The target is a bacterial protein containing an ABC transporter domain, a fold that typically binds and hydrolyses ATP to power transport. The site lay mainly on helices and loops, with a few strand residues, and offered both hydrophobic and charged side chains.

Target sequence: MPILHVANVSKSYGKHQILSNVNFSADTGQILGLIGPSGSGKTTLIKLIMGMEVPSTGTVEVLSKKVPNLELLQKIGYMAQSDALYQDLTGLENLSFFASMFLMNKNEQKDRIAYVTHIVQLENAIQKKVLTYSGGMKRRLSLAIALIQNPEILILDEPTVGIDPELRKSIWQELDRLKNDEQKTIVVTTHVMDEAEKCDELTMIREGKVITTGSPQALKEAYQVSNLEDVFLKAGGVSDAHQGPR

The binder was a nanobody, starting from this sequence: QVQLQESGGGLVQPGSSLRLSCAASGFTFEEALMHWVRQAPGKGPEWVSIIDGDGTDSNYATSVKGRFSISRDNPSKTLYLQMNSLRPEDSAVYYCARLAIYFGSDFGMGFKFYRGQGTQVTVSS

Modelled complex:
């Protein structure tokens, strides 16, 4: 049974349909890549998964419960963008705020703060104000915040953009550890094919529709290509589009 | 534009009760998760409580559980915090807050707590 299940979902804002009959699922202990260009509907799908909006048709279930649901928001970790951080507070003050929101006792808060600070390698900077952080440090703090309540589902929207290559590798190593050792389910949105290659399964979305799904290797074999960019082009039917330059 | 205005704070003795109010406008109040957050002088913000849109489910920080009660009145767009058995460590500026998804200038989206200007609660003998 999938831990995340989007069934026959469409979403419109007034006359503008953003998602059209989307089916999407993720299993426990899996990294699922959500791939598509800007405007494909990825952000809208994430909003529906988080229970921030209601689908126009269809259903969204997380942990076998319908969203929106207050209890589920505590079990889903979402990586905040850097400008959502409290810039005039320290890294520790940011972490303490979110820890108190999700955790019930002070010992859990202390332990989780220490753990997530270590995972993102911010021990030496955690006492400094976030406004002094580099972009990479802000991204690391955002990841720590997403992990603070020990969520079962982690949703990472472009998690490595603006992060140097060494830390990018380290972040992906930790995502693999969380998946394999702790059975976390991770949904990653990315337009970077090297990151898509690291996922267990991919869902490719174009113009509000799922155009293909499968593991990176299975997709490359099915479309008889050597890279995921070509999978996306073939699955999207590039040759089907009539485009006269005139 | 989101606007939140807290009121009801004051100076009280330990063991006393206070009821805080928050008038909200500029968003669909009945659909929003609403929070209380407090900040003591020289300390970072501390989350206090959350309530869902229809008011049927709520949760509290361990430091206030059993003493504080969050509620809302959706017709009047008002959020409340009933504070009983107040202690000196409860002294802080109290803010009502709304969680909002923020689509920032960098990449993709994040989240942010919007809050008012706060109301001061001081508990001393």
């Amino acid at each position: 049974m999938p831990i995340l299940h989007v069934a026959n979902v469409s979403k419109s804002y007034g006359k503008h349909q953003i998602l059209s009959n989307v089916n999407f699922s993720a299993d426990t202990g899996q990294i699922l890549g959500l791939i598509g260009p800007s405007g494909s509907g990825k952000t809208t799908l994430i909003k529906l998964i988080m229970g921030m909006e209601v689908p126009s048709t269809g259903t969204v279930e997380v942990l076998s419960k319908k969203v929106p649901n207050l209890e589920l928001l505590q079990k889903i970790g979402y990586m905040a963008q850097s400008d959502a951080l409290y810039q005039d507070l320290t890294g520790l003050e940011n972490l303490s705020f979110f820890a108190s929101m999700f955790l019930m006792n002070k010992n859990e808060q202390k332990d989780r703060i220490a753990y997530v600070t270590h995972i993102v390698q911010l021990e030496n900077a955690i006492q400094k104000k976030v406004l002094t952080y580099s972009g990479g440090m802000k991204r690391r703090l955002s990841l720590a915040i997403a992990l603070i309540q020990n969520p079962e589902i982690l949703i990472l929207d472009e998690p490595t953009v603006g992060i140097d290559p060494e830390l990018r590798k380290s972040i992906w190593q930790e995502l693999d550890r969380l998946k394999n050792d702790e059975q976390k389910t991770i949904v990653v949105t990315t337009h970077v094919m090297d990151e898509a290659e690291k996922c267990d399964e991919l869902t490719m979305i174009r113009e509000g529709k799922v155009i293909t799904t499968g593991s990176p290797q299975a997709l490359k074999e099915a479309y008889q290509v050597s890279n995921l960019e070509d999978v996306f082009l073939k699955a999207g039917g590039v040759s089907d589009a009539h485009q006269g330059p005139r | 534009q989101v606007q939140l205005q807290e009121s009801g704070g004051g100076l009280v003795q330990p063991g006393s009760s206070l009821r805080l109010s928050c008038a909200a406008s500029g968003f669909t109040f009945e659909e929003a998760l609403m929070h209380w957050v407090r900040q003591a002088p020289g300390k970072g913000p501390e989350w206090v409580s959350i309530i869902d849109g229809d008011g049927t489910d709520s949760n509290y920080a361990t430091s206030v559980k059993g003493r504080f009660s969050i509620s809302r009145d959706n017709p009047s767009k008002t959020l409340y915090l009933q504070m009983n058995s107040l202690r000196p460590e409860d002294s802080a500026v109290y803010y009502c807050a709304r969680l909002a998804i923020y689509f920032g200038s960098d990449f993709g989206m994040g989240f942010k707590f919007y809050r008012g200007q706060g109301t001061q609660v001081t508990v001393s003998s």

Residues are numbered sequentially along each chain, not by an antibody scheme. Every structure and every effect on binding came from a model that predicts complexes and scores their interfaces, not from measurement. Each variant was built on and compared with the template, meaning the best design up to that point.

H35M+G108R left predicted binding about the same and was not kept. In CDR1, methionine only grazed target M101, as histidine had. In CDR3, glycine had brushed target Q81 and D157, while arginine brushed Q81 alone, and binder F107 lost its backbone hydrogen bond to target Q81. Neither new side chain found a substantial partner.

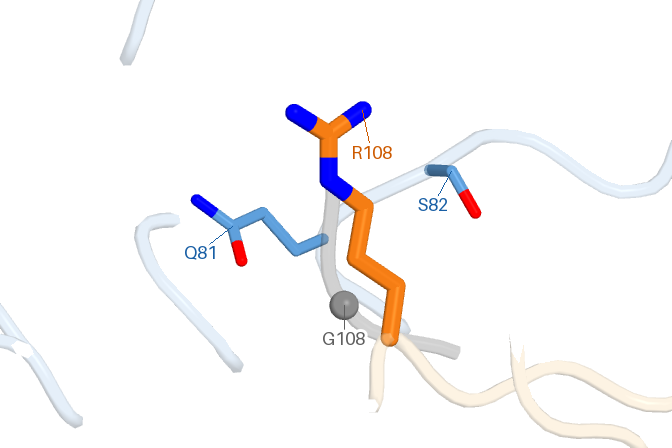
G108R with target Q81 and S82, showing the old residue in gray, the new one in orange and the target in blue. Throughout, dashed lines are the polar contacts of just the one model drawn; the discussion ignores those that don't recur across predictions.

G104Q, in CDR3, also made little difference to the score, so the template stayed. Glycine had no consistent contact, and glutamine only just reached target Q81. Binder I101 gained packing against target Y78, and binder D106 engaged target S38 and the G39 backbone, but the loss of binder F107's backbone bond may have offset these gains.

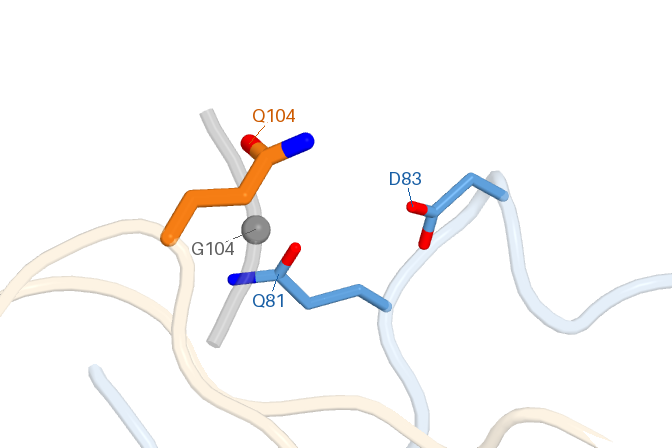
G104Q beside target Q81 and D83.

L33F was predicted to bind far more tightly and became the template. This CDR1 leucine had rested on target L70 and L73, and phenylalanine kept both while adding target P68. The broader ring probably covered this hydrophobic patch more fully. The pose also shifted: binder I101 gained target K47 and Y78, and binder Y102 gained target Q81, while binder F103 loosened from target T43 and binder F107 lost its backbone bond to Q81.

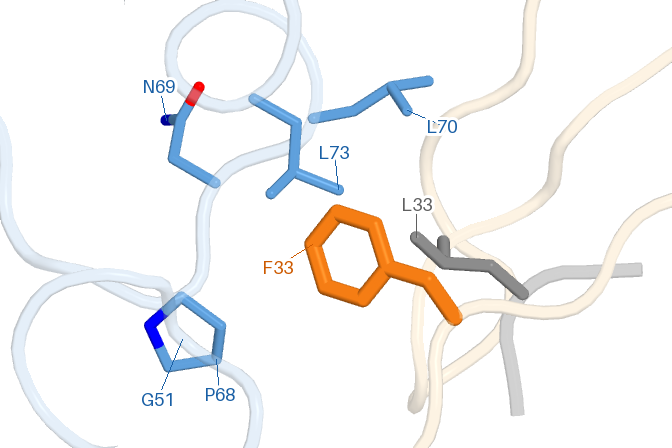
L33F among target G51, P68, N69, L70 and L73.

E31N+M109L was inferior by the score and was dropped. In CDR1, E31 had lightly touched target M52, E53 and V54, of which asparagine retained only M52. In CDR3, leucine preserved methionine's contacts with target T43, I46 and D157, adding target Y78 and a backbone bond to Q81. However, binder I101 lost target Y78 and binder F111 lost target A84. Neighbouring packing may have been disturbed, though neither substitution can be blamed alone.

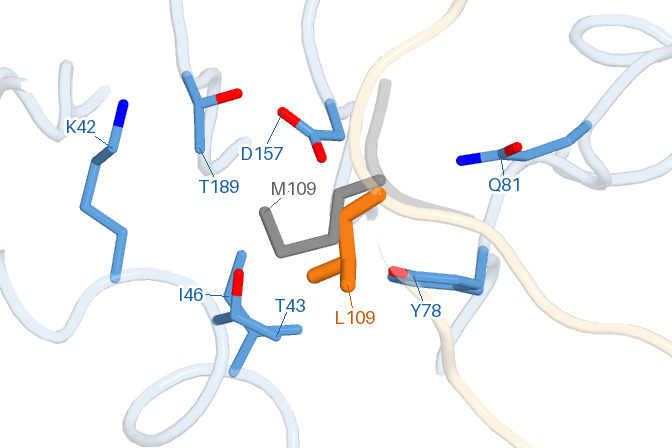
M109L with target T43, I46, Y78, Q81 and D157.

With F107W, predicted binding was much weaker. The CDR3 phenylalanine had lain against target Q81, S82, K138 and R139, with a backbone hydrogen bond to R139, whereas tryptophan held no lasting contact. The pose moved, and binder I101, Y102 and D106 lost interactions too. The larger ring plausibly did not fit the same space, and phenylalanine stayed.

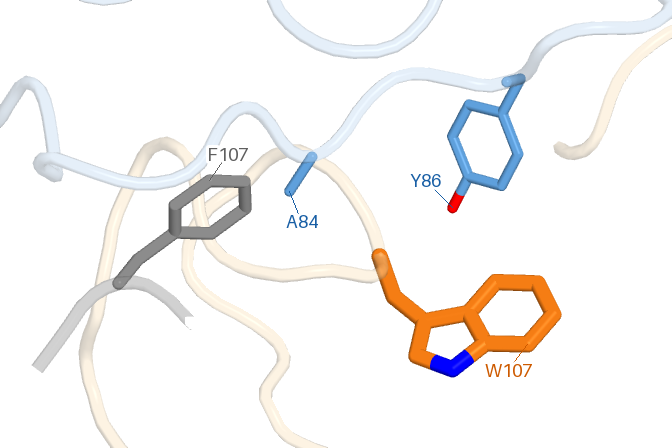
F107W with target A84 and Y86.

D106L, next door in CDR3, was predicted to bind more weakly and was set aside. Aspartate had hydrogen-bonded to target S82, despite sitting near the like charge of target D83. Leucine removed that repulsion but could not form the bond, and found nothing to pack against. The pose shifted, and binder Y102 and F107 lost contacts, suggesting that aspartate helped position the loop.

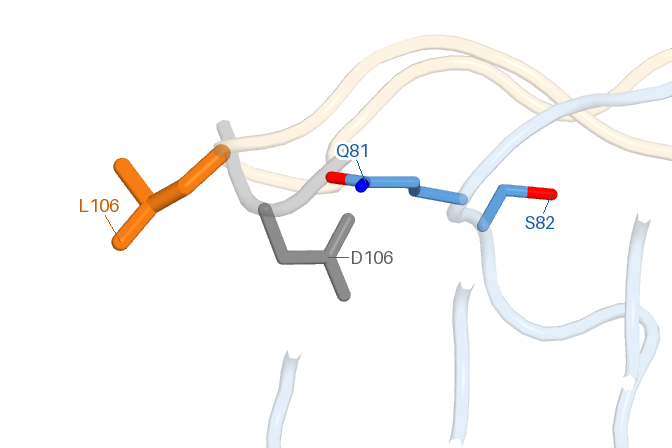
D106L near target Q81 and S82.

F113W scored about level with the template and was not adopted. The CDR3 phenylalanine had sat against target F97 and M101, and tryptophan added target F98. This hydrophobic surface seemed to have room for a larger ring, but binder F107 lost its hold on target K138 and R139, perhaps cancelling any benefit.

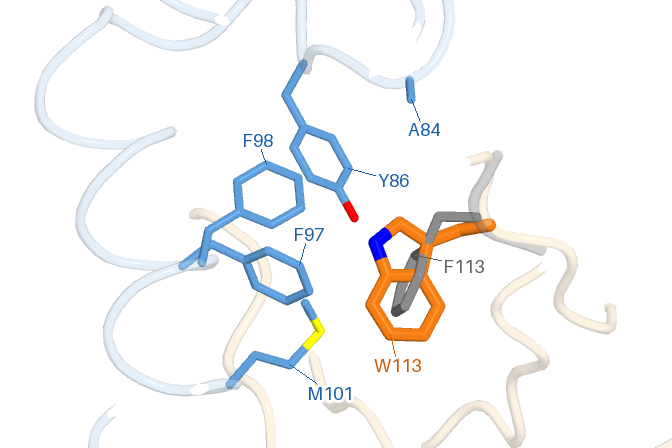
F113W with target F97, F98 and M101.

I50L was far inferior by the score. Isoleucine, in CDR2, had packed against target L70, but with leucine the model could not place the binder reliably, so no new contacts explain the result. The two are isomers, which hints that isoleucine's branching near the backbone mattered more than hydrophobicity alone. The template kept I50.

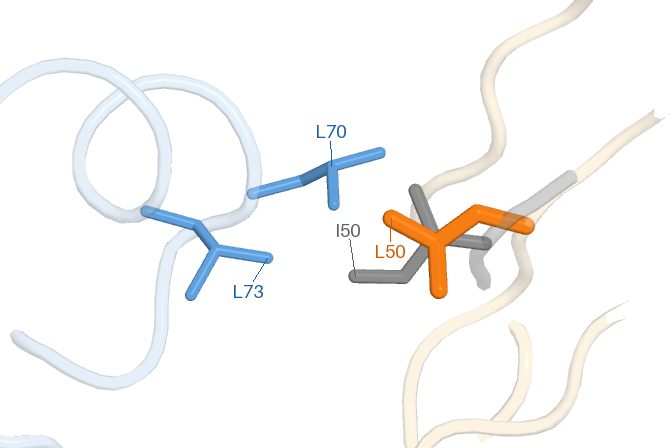
I50L with target L70 and L73.

F111L weakened predicted binding and was discarded. This CDR3 phenylalanine had nestled among target Y78, M79, A80, A84, F98 and I145, its backbone pairing with those of target M79 and Q81. Leucine contacted only target M52 and Y78, without the backbone bonds, and binder Y102, D106 and F107 lost contacts around target Q81 and S82. Leucine was probably too short to fill the recess.

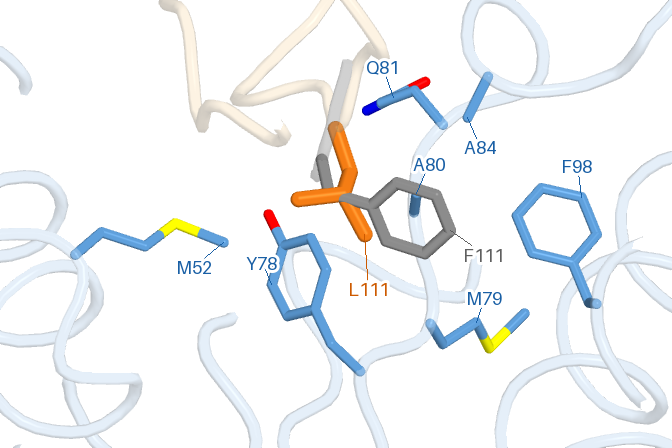
F111L among target M52, Y78, M79, A80, Q81, A84 and F98.

S58E+L99I was predicted to bind far more weakly and was not carried forward. S58 in CDR2 had skimmed target L70, and L99 in CDR3 had packed against target M52. The variant had no trustworthy pose, so the contacts cannot say whether the added charge, the altered branching or both were responsible.

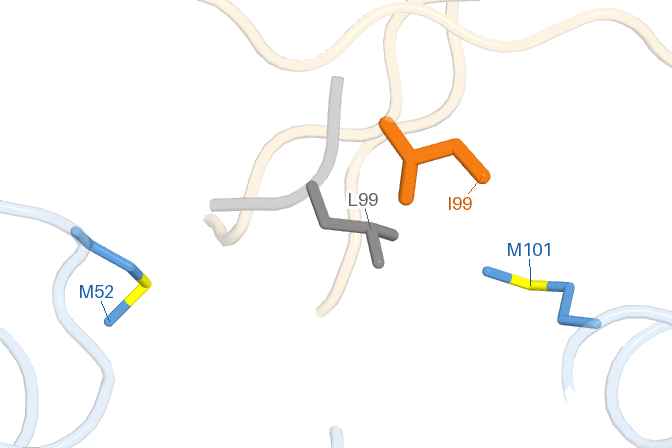
L99I with target M52 and M101.

By the score, F33W was inferior to the template, which kept its phenylalanine. Tryptophan still met target L70 and L73 but lost P68, while binder I101 and F107 lost contacts elsewhere. Since both leucine and tryptophan ranked below phenylalanine, the patch appeared to favor a particular shape over sheer bulk.

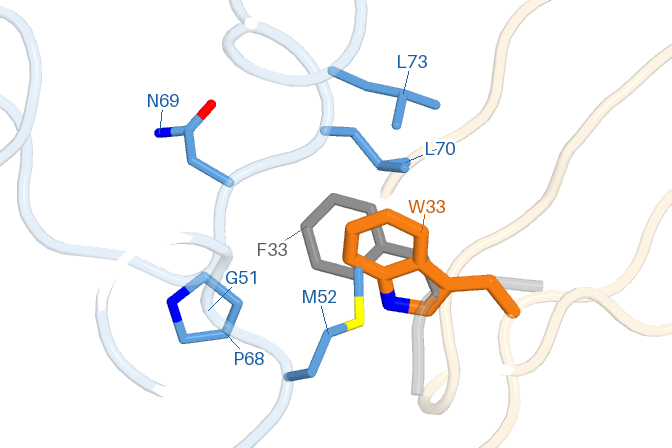
F33W beside target P68, L70 and L73.

F33R+F107N gave much weaker predicted binding and was rejected. One ring had covered target P68, L70 and L73, and the other had lain against target Q81, S82, K138 and R139. With charged and polar replacements, the model found no dependable binding arrangement. Lost aromatic packing is a likely cause, but the two effects cannot be separated.

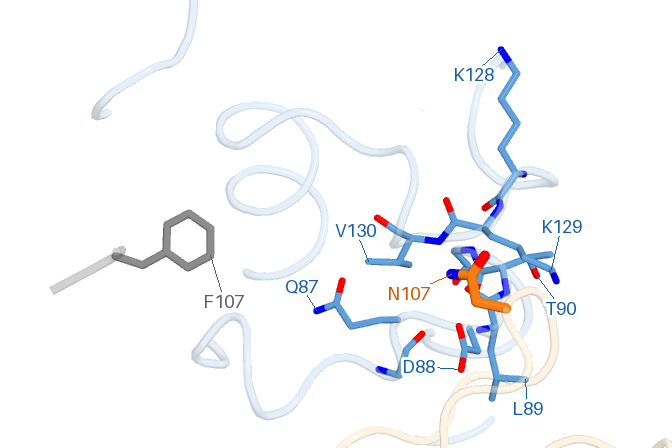
F107N, laid onto the earlier design's pose, with target Y86, Q87, D88, L89 and K129.

F103E was superior by the score and became the new template. The CDR3 phenylalanine had been only marginally in contact with target T43, whereas glutamate packed against it. Binder F33 also gained target G51, although binder Y102 lost target Q81, and binder D106 and F107 lost target S82. Target T43 adjoins a glycine-rich loop of the kind that binds phosphate, which may explain why a negative side chain suited it.

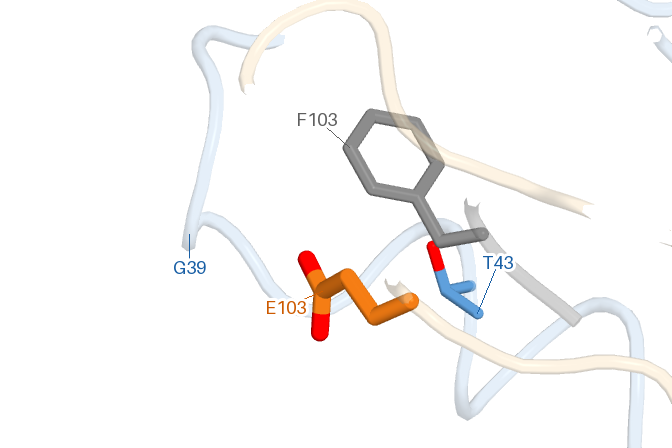
F103E next to target G39 and T43.

L99F+M109Q brought no clear change in predicted binding, and the template stood. Binder position 99 exchanged target M52 for F98 and M101. At 109, glutamine gave up methionine's packing against target T43, I46 and D157 for a glancing contact with S82. A gain at one position may have balanced a loss at the other.

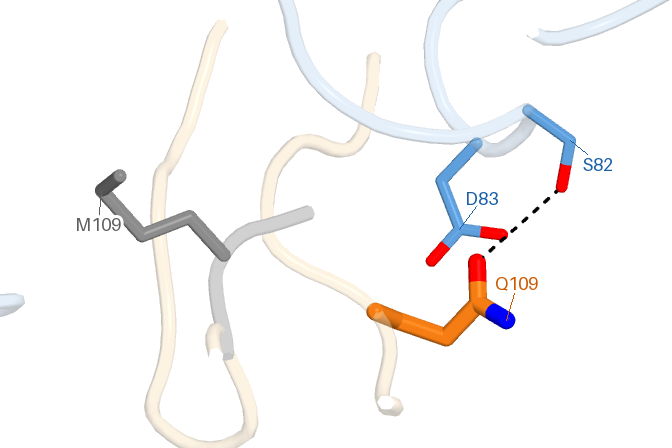
M109Q with target S82 and D83.

M109I was likewise comparable by the score and was not retained. Isoleucine kept target T43, I46 and D157, added K42, and made backbone hydrogen bonds to target Y78 and D157. Binder G108 also gained a backbone bond to target Q81. The contacts do not explain the flat result, a reminder that more interactions need not mean tighter predicted binding.

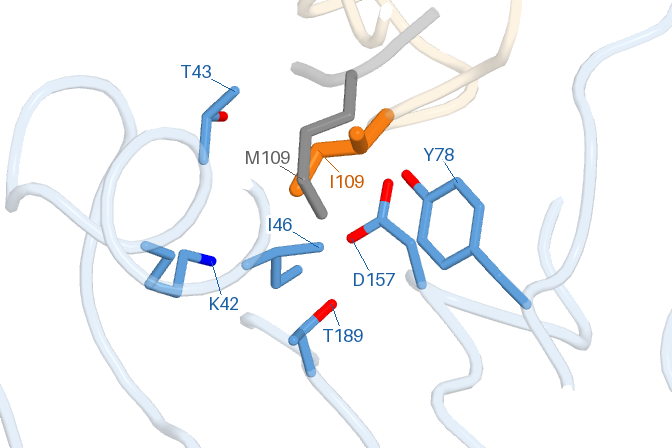
M109I among target K42, T43, I46, Y78, D157 and T189.

A100D+F111M, both in CDR3, was predicted to bind more tightly and was adopted. Alanine had made no stable contact, whereas aspartate formed a salt bridge with target K47. It also lay near the negative target E53, but binder R98 gained a salt bridge to that residue, possibly easing the repulsion. Methionine kept target Y78 and gained A80, losing the packing and backbone bond that phenylalanine had made with target A84 in this template. The new charge pairs offer a plausible explanation, but neither substitution was tested alone.

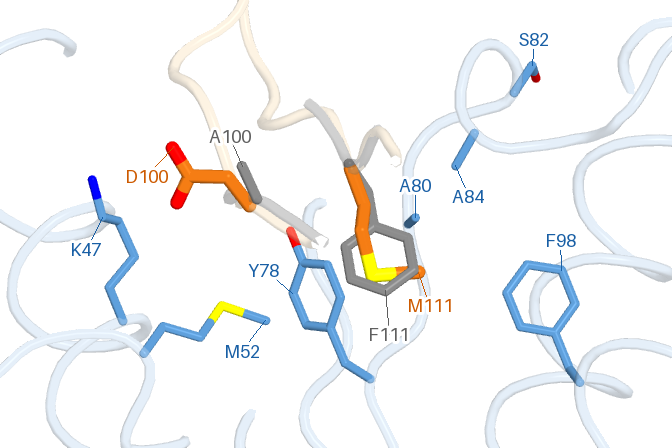
A100D+F111M with target K47, M52, Y78, A80 and A84.

The best design overall was L33F+A100D+F103E+F111M. It was far superior to the start by the score, and its interface was modelled with confidence.

Final sequence: QVQLQESGGGLVQPGSSLRLSCAASGFTFEEAFMHWVRQAPGKGPEWVSIIDGDGTDSNYATSVKGRFSISRDNPSKTLYLQMNSLRPEDSAVYYCARLDIYEGSDFGMGMKFYRGQGTQVTVSS

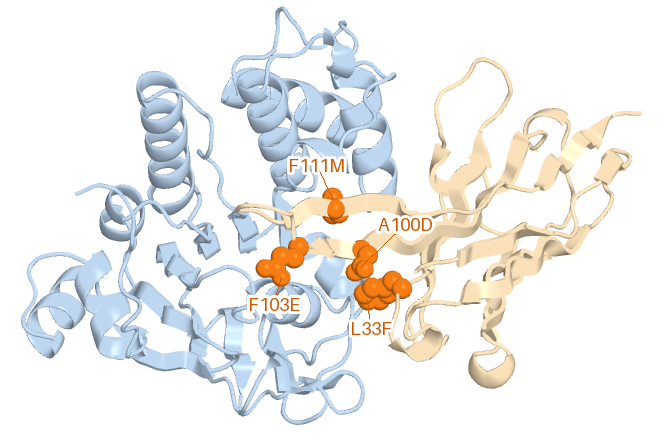
The whole final complex, with the target in pale blue, the binder in pale orange and the side chains that differ from the start as orange spheres.

For this target, the predictions favored closely fitted hydrophobic contacts bordered by well-placed charges. The patch at target L70 and L73 preferred phenylalanine at binder position 33 and isoleucine at 50. The surface around target F97 and M101 was covered by binder framework residues V37, P45 and W47, which were never varied, and by an aromatic residue at 113. In CDR3, nonpolar L99, I101, M109 and M111 covered target I46, M52, Y78 and A80, with isoleucine tolerated at 109, while binder F107 ended up against target V161 and H191. Acidic side chains suited position 103, which hydrogen-bonded to the backbone of target G39, and, at least alongside F111M, position 100 opposite target K47.

The predictions argued against tryptophan at binder positions 33 or 107, against making both of them polar, and against leucine at 33, 50, 106 or 111. The pairs E31N+M109L and S58E+L99I were also disfavored. Even conservative exchanges could be costly, so the shape of a side chain deserved as much attention as its chemical class.